Engineer: A single tryptophan marks this site on large ribosomal subunit protein uL30m from Candida auris, and the binder is a nanobody.

The target sequence is: MSQNWFYRITQLRSTIGMPPVTRKNIAALGLKRRNQTVYQRVSAATAHRLRLVKELVRIDLLKENEIEEAKKQDKQKWPKGFAQVGKL

The starting nanobody is: QVQLQESGGGLVQPGGSLRLSCAASGLTPSYVYAGWFRQAPGKEREFVAMIKLKDGSADYADSVKGRFTISRDNGKNTVYLQMDSLKPEDTAVYYCAAFEGVSYSSTSRNFLASWGQGTQVTVSS

Here is the predicted structure of the unmutated complex.
Amino acid sequence: MSQNWFYRITQLRSTIGMPPVTRKNIAALGLKRRNQTVYQRVSAATAHRLRLVKELVRIDLLKENEIEEAKKQDKQKWPKGFAQVGKL
Amino acid sequence: QVQLQESGGGLVQPGGSLRLSCAASGLTPSYVYAGWFRQAPGKEREFVAMIKLKDGSADYADSVKGRFTISRDNGKNTVYLQMDSLKPEDTAVYYCAAFEGVSYSSTSRNFLASWGQGTQVTVSS
Repeated sequence: MSQNWFYRITQLRSTIGMPPVTRKNIAALGLKRRNQTVYQRVSAATAHRLRLVKELVRIDLLKENEIEEAKKQDKQKWPKGFAQVGKL
Repeated sequence: QVQLQESGGGLVQPGGSLRLSCAASGLTPSYVYAGWFRQAPGKEREFVAMIKLKDGSADYADSVKGRFTISRDNGKNTVYLQMDSLKPEDTAVYYCAAFEGVSYSSTSRNFLASWGQGTQVTVSS
């Protein structure tokens, strides 16, 4: 199945000083540090966790076939295979 | 706050058809997508169909393309899933979902989901 939908979740703020329940929910999403991005399948359980930590994260929606390109963009400011504009 | 109520599920023979409805109340312009997901016993909830509310463009899981059609009723805030050529593999609880784009700051934008309670579809001979 290549057509599922995913949350792209980026931690915007540190969990230092946050209540233990908040730290547990951030960790359960697979987030360990500020500016880390993870991908989680859209589900009711994940939506529940996201609601609890919504002010600490950015949540984007992607189709499954968009994940590999998004991961490349997360690692690079400019895509590596970008064509040379002035050659024509 | 959006409220989603599914209907139209039931028992049907293989090759048969059903039409699911999702009545949405409280569907503000901040909602971007609405769609259908399904969950069979012992399996993860999986995507079935999604419609972009602004322009009506649709996406489908590969397993249902050509057999299922998502649509919406202009002005009634209702999303439909027409299911044709049903197979035993389509047996599941079908959930309606709506996705709202919410901004908490200039740098924090979140898509948050609301879910219906589900309607059972059973395809059995």

How do they meet?

Analyst: Every structure and binding outcome here comes from a prediction model, with nothing measured. Numbering is sequential along each chain. The target's Trp5 lies against binder Tyr33, Phe47 and Met50, while the binder's CDR3 loop pairs with a target strand at Ile59.

Engineer: Each round builds on the best design so far, the parent sequence. How would you describe the impact of binder Leu112 to Ser?

Analyst: Strongly negative, most likely. This CDR3 leucine only grazes target Lys54 and Ile59, yet serine leaves no reliable pose. Its hydrophobic bulk may matter more than those contacts suggest.

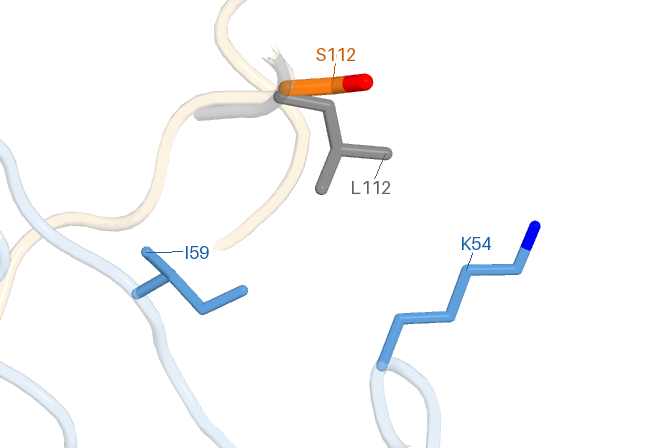
Leu112 to Ser, overlaid on the parent pose near Lys54 and Ile59, with the old side chain gray, the new orange and target residues blue. Dashes in these pictures mark polar contacts in a single prediction; the discussion ignores those that don't recur across predictions.

Engineer: Is the Tyr104 to Arg variant the better binder?

Analyst: Yes, predicted better, and it becomes the parent sequence. This CDR3 tyrosine rests on target Lys54. Arginine reaches target Leu12 and hydrogen-bonds to the backbone of Lys54 and Glu55, which may anchor the loop. Binder Leu112 also gains contact with target Leu50.

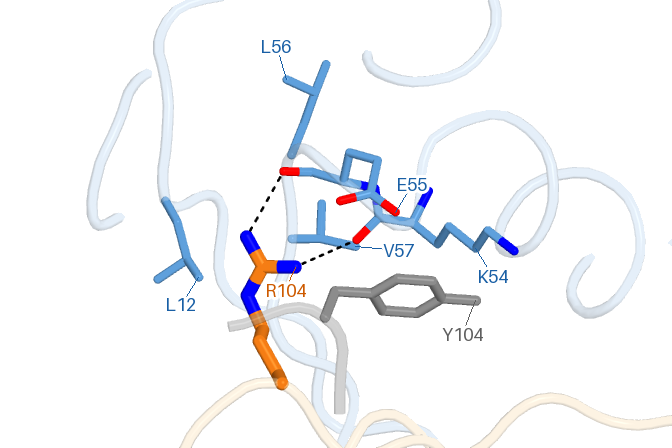
Tyr104 to Arg beside target Leu12, Lys54 and Glu55.

Engineer: Is binding impaired by Ala34 to Met with Arg104 to Thr?

Analyst: Yes, it is predicted to suffer. Threonine loses arginine's backbone hydrogen bonds, and binder Phe99 and Glu100 lose contact with target Tyr7 and Arg51, respectively. Position 34, in CDR1, has no steady contact either way, but may share the blame.

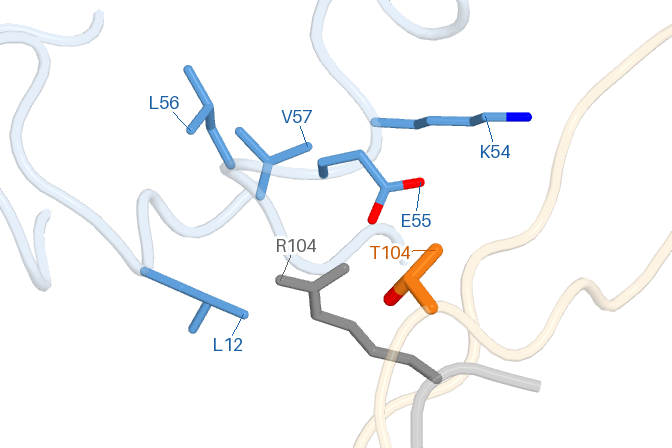
Arg104 to Thr beside target Leu12, Lys54 and Glu55.

Engineer: With Arg109 to Lys and Ala113 to Tyr, does it bind less or more avidly than the parent sequence?

Analyst: Far less avidly, by prediction, with no dependable pose. In CDR3, Arg109 only brushes target Ile59 and Asp60, while Ala113 makes a backbone hydrogen bond to target Arg51. Tyrosine might crowd that spot, though neither substitution is isolated.

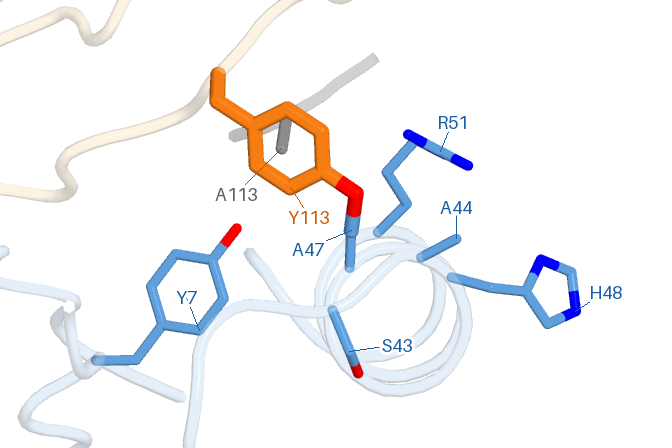
Ala113 to Tyr near target Ala44, Ala47 and Arg51.

Engineer: What is the impact of Arg109 to Phe with Leu112 to Trp?

Analyst: Very negative, most likely. Leu112 nestles against Leu50, Arg51 and Lys54 on the target helix, and the variant has no settled placement. Tryptophan may be too large there, but losing Arg109 could also matter.

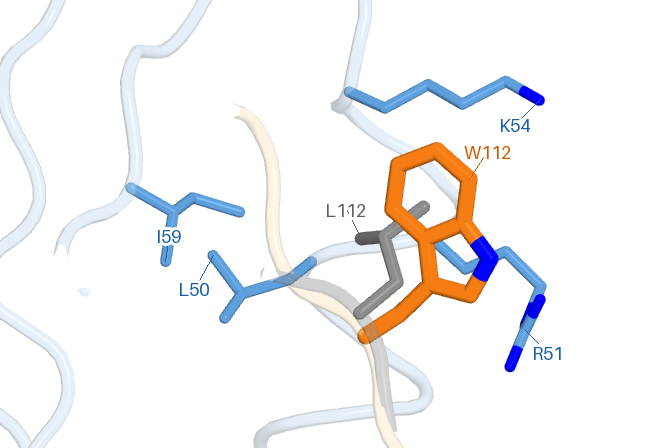
Leu112 to Trp near target Leu50, Arg51 and Lys54.

Engineer: Does Gly101 to Leu with Arg104 to Leu make the better binder?

Analyst: Yes, predicted better, and both carry forward. Leu104 lies on target Lys54, giving up arginine's hydrogen bonds, so those appear dispensable. Position 101, also in CDR3, makes no lasting contact before or after, and binder Leu112 leaves target Leu50. The contacts don't explain the gain.

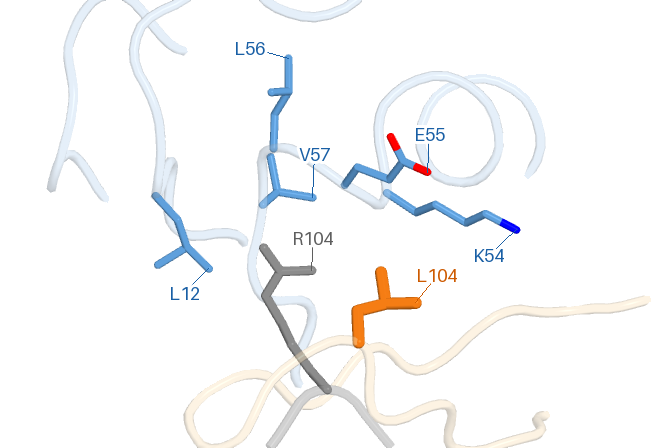
Arg104 to Leu beside target Leu12, Lys54 and Glu55.

Engineer: Is binding impaired by Ser103 to Arg with Thr107 to Gly?

Analyst: Not at all; predicted binding is enhanced, and both join the parent sequence. Neither new CDR3 residue holds the target, though Thr107 skims its Arg58. Binder Asn110 now rests against Arg58, and binder Arg109 no longer sits near that positive charge. Together they may reshape the loop and ease repulsion.

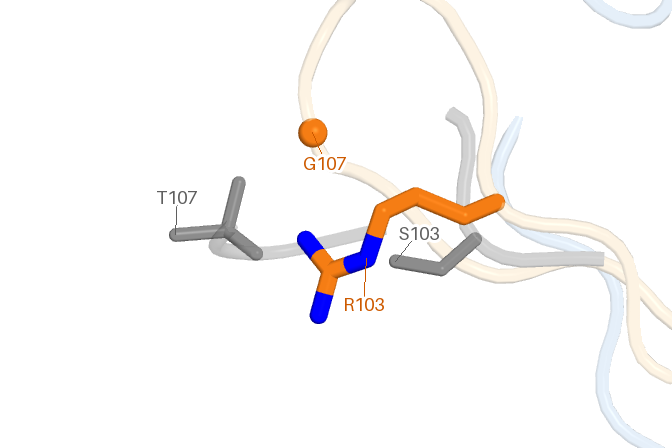
Ser103 to Arg and Thr107 to Gly, with the earlier binder overlaid on the new pose.

Engineer: Does the Leu104 to Trp variant bind less or more avidly?

Analyst: Less avidly, as modelled. Tryptophan covers target Glu55 as well as Lys54, and binder Arg109 gains a salt bridge to target Asp60 and a backbone bond to Ile59. However, Arg109 again approaches target Arg58 while binder Asn110 leaves it, which may outweigh those gains.

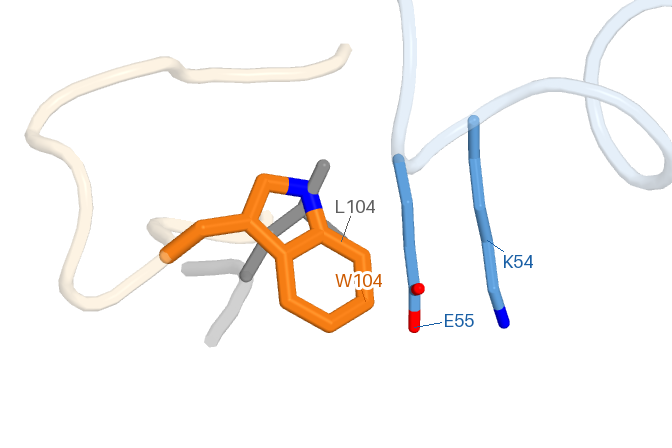
Leu104 to Trp beside target Lys54 and Glu55.

Engineer: How would you describe the impact of Ser108 to Ile?

Analyst: Positive, most likely, and it is kept. This CDR3 serine hardly reaches target Leu12 and Arg58. Isoleucine settles against Leu12, plausibly shielding hydrophobic surface from water.

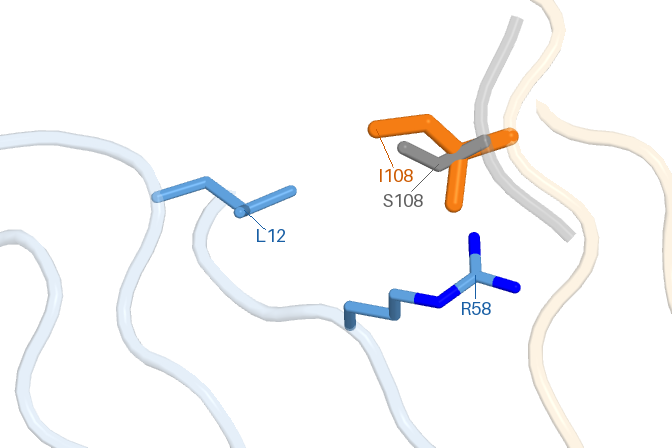
Ser108 to Ile beside target Leu12 and Arg58.

Engineer: Is the Phe111 to Leu variant the better binder?

Analyst: No, predicted far worse. Phe111, in CDR3, lies across target Asp60 and Leu61 and pairs backbones with Ile59. Leucine keeps only the Leu61 contact, suggesting that a flat aromatic ring helps hold the backbone against this strand.

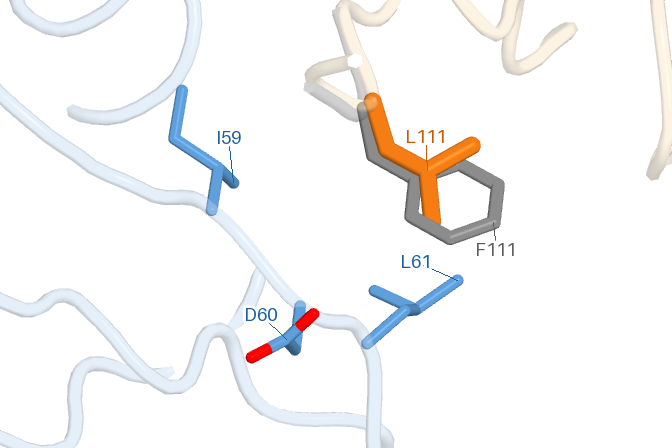
Phe111 to Leu beside target Ile59, Asp60 and Leu61.

Engineer: Is binding impaired by Leu104 to Thr with Phe111 to Tyr?

Analyst: No, it's preserved in the prediction, and the parent sequence stays. Tyrosine keeps phenylalanine's contacts. Leu104 touches target Lys54 and Glu55, whereas threonine keeps only Glu55. New hydrogen bonds from binder Ser105 to that glutamate may compensate.

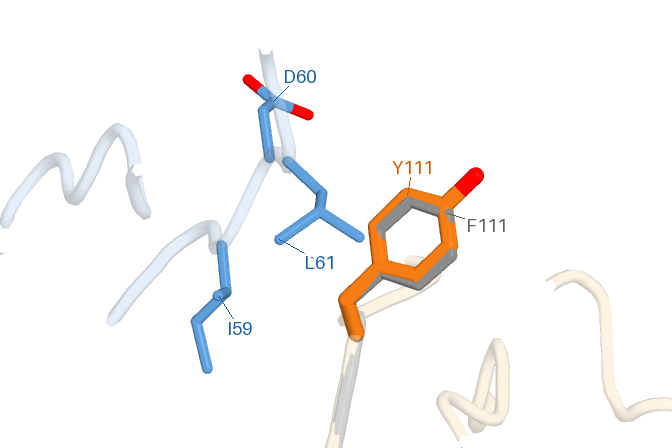
Phe111 to Tyr beside target Ile59, Asp60 and Leu61.

Engineer: With Phe111 to Tyr alone, does it bind less or more avidly?

Analyst: About equally avidly, by prediction, so it isn't adopted. The ring contacts and backbone bond persist, and the hydroxyl seems to add nothing. This also suggests that Thr104 is roughly neutral in the previous round.

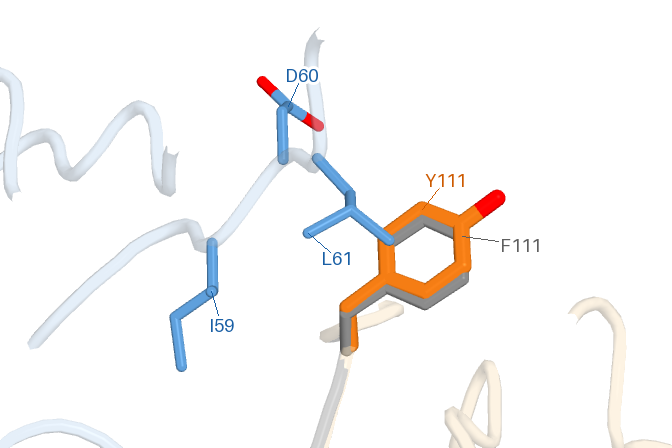
Phe111 to Tyr alone, with target Ile59, Asp60 and Leu61.

Engineer: What is the impact of Phe99 to Ser with Ser114 to Tyr?

Analyst: Severely negative, most likely, and no convincing pose emerges. In CDR3, Phe99 covers target Val42 and Leu61, and Ser114 hydrogen-bonds to target Arg51. Stripping the hydrophobic cover or enlarging the small polar residue could each be responsible.

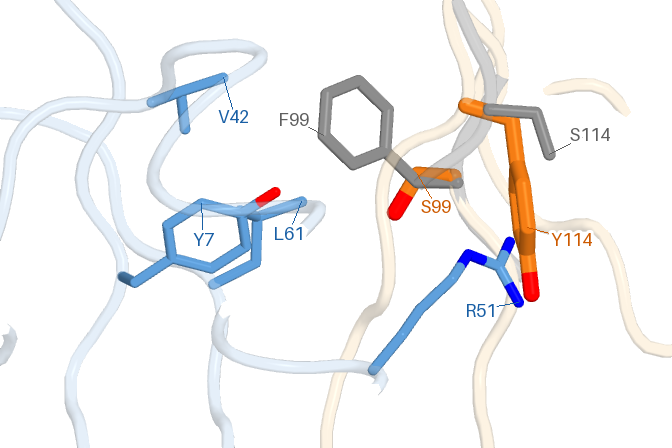
Phe99 to Ser and Ser114 to Tyr, overlaid on the parent pose near target Val42, Arg51 and Leu61.

Engineer: Is the Pro29 to Ser variant the better binder?

Analyst: No, predicted comparable, so proline stays. Neither residue at this CDR1 position steadily engages the target.

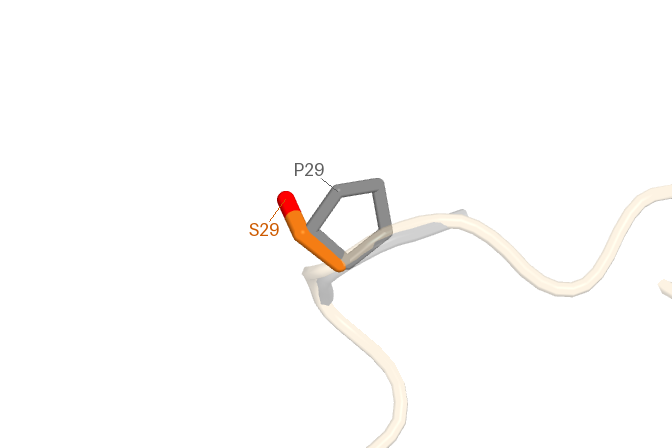
Pro29 to Ser, with no target residue near enough to draw.

Engineer: Is binding impaired by Leu112 to Gln?

Analyst: Yes, badly, in the prediction. Leucine leans on target Arg51 and Lys54, whereas glutamine yields no trustworthy pose. The two are similar in size, so the long aliphatic stems of those target residues probably prefer a nonpolar partner.

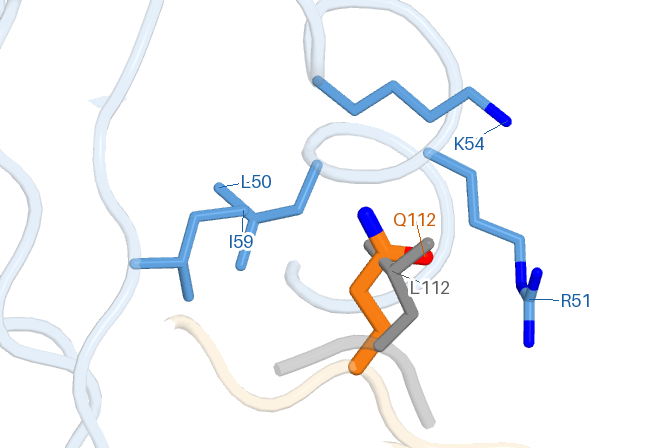
Leu112 to Gln, overlaid on the parent pose near target Leu50, Arg51 and Lys54.

Engineer: With Asp59 to Glu and Phe99 to Val, does it bind less or more avidly?

Analyst: Far less avidly, as computed, and its placement becomes uncertain. Binder Asp59, in CDR2, hydrogen-bonds to target Trp5, while Phe99 spans target Val42 and Leu61. Valine may be too short for that span, though this round cannot separate the substitutions.

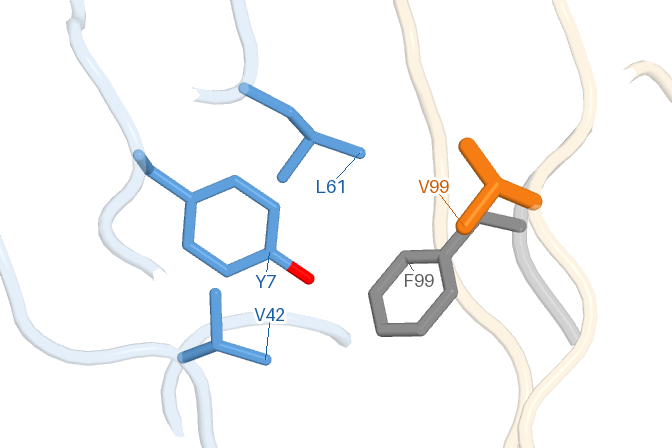
Phe99 to Val near target Tyr7, Val42 and Leu61.

Engineer: And the impact of Asp59 to Glu alone?

Analyst: Negligible, most likely, so the parent sequence stands. The longer glutamate trades the bond to target Trp5 for a salt bridge with Lys63. That points to Phe99 to Val as the main problem in the previous round.

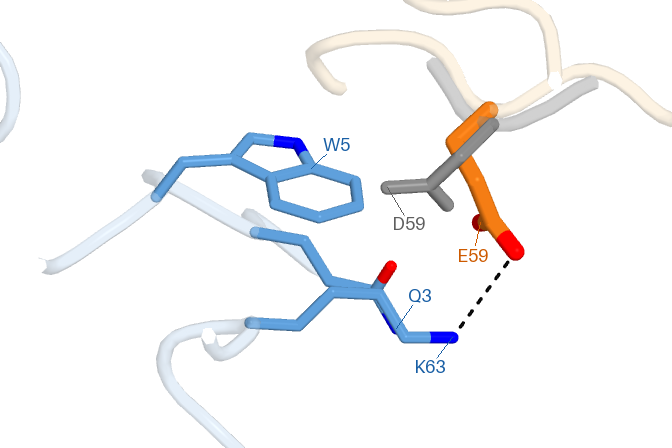
Asp59 to Glu near target Gln3, Trp5 and Lys63.

Engineer: Which design is best overall?

Analyst: The one carrying Gly101 to Leu, Ser103 to Arg, Tyr104 to Leu, Thr107 to Gly and Ser108 to Ile. It is predicted to bind far better than the start, with a confidently modelled interface.

Its sequence is: QVQLQESGGGLVQPGGSLRLSCAASGLTPSYVYAGWFRQAPGKEREFVAMIKLKDGSADYADSVKGRFTISRDNGKNTVYLQMDSLKPEDTAVYYCAAFELVRLSSGIRNFLASWGQGTQVTVSS

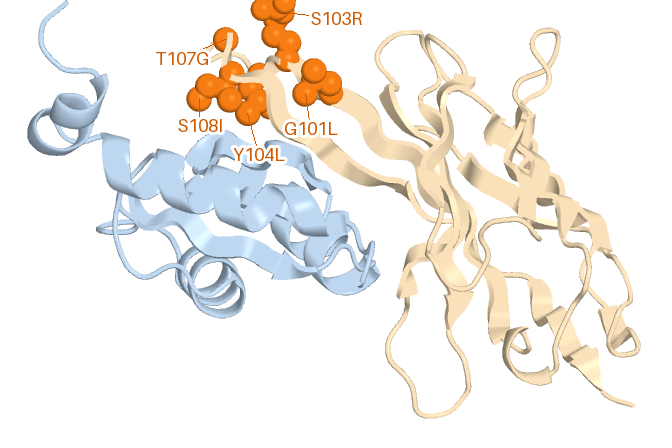
The final complex, with the target pale blue, the binder pale orange and side chains that differ from the start as orange spheres.

Engineer: What does this target want from a binder?

Analyst: The predictions favor a hydrophobic CDR3 core: Phe99 over target Val42 and Leu61, phenylalanine or tyrosine at 111 along the target strand, and Leu112 against the helix. Binder Asn110, Ala113 and Ser114 add hydrogen bonds. The binder's Tyr33, Phe47 and Met50 surround target Trp5, and its Phe37 and Trp115 cover target Val42, though no round varies those five.

At the edge, the predictions favor isoleucine at 108 against target Leu12, and a loop that keeps binder Arg109 away from target Arg58. Position 104 accepts leucine, and apparently threonine in the final loop, better than tryptophan. They disfavor polar residues at 112 and loss of the ring at 111 or, probably, 99. Bulky aromatics at 112 through 114 also look risky, though that evidence comes only from paired substitutions.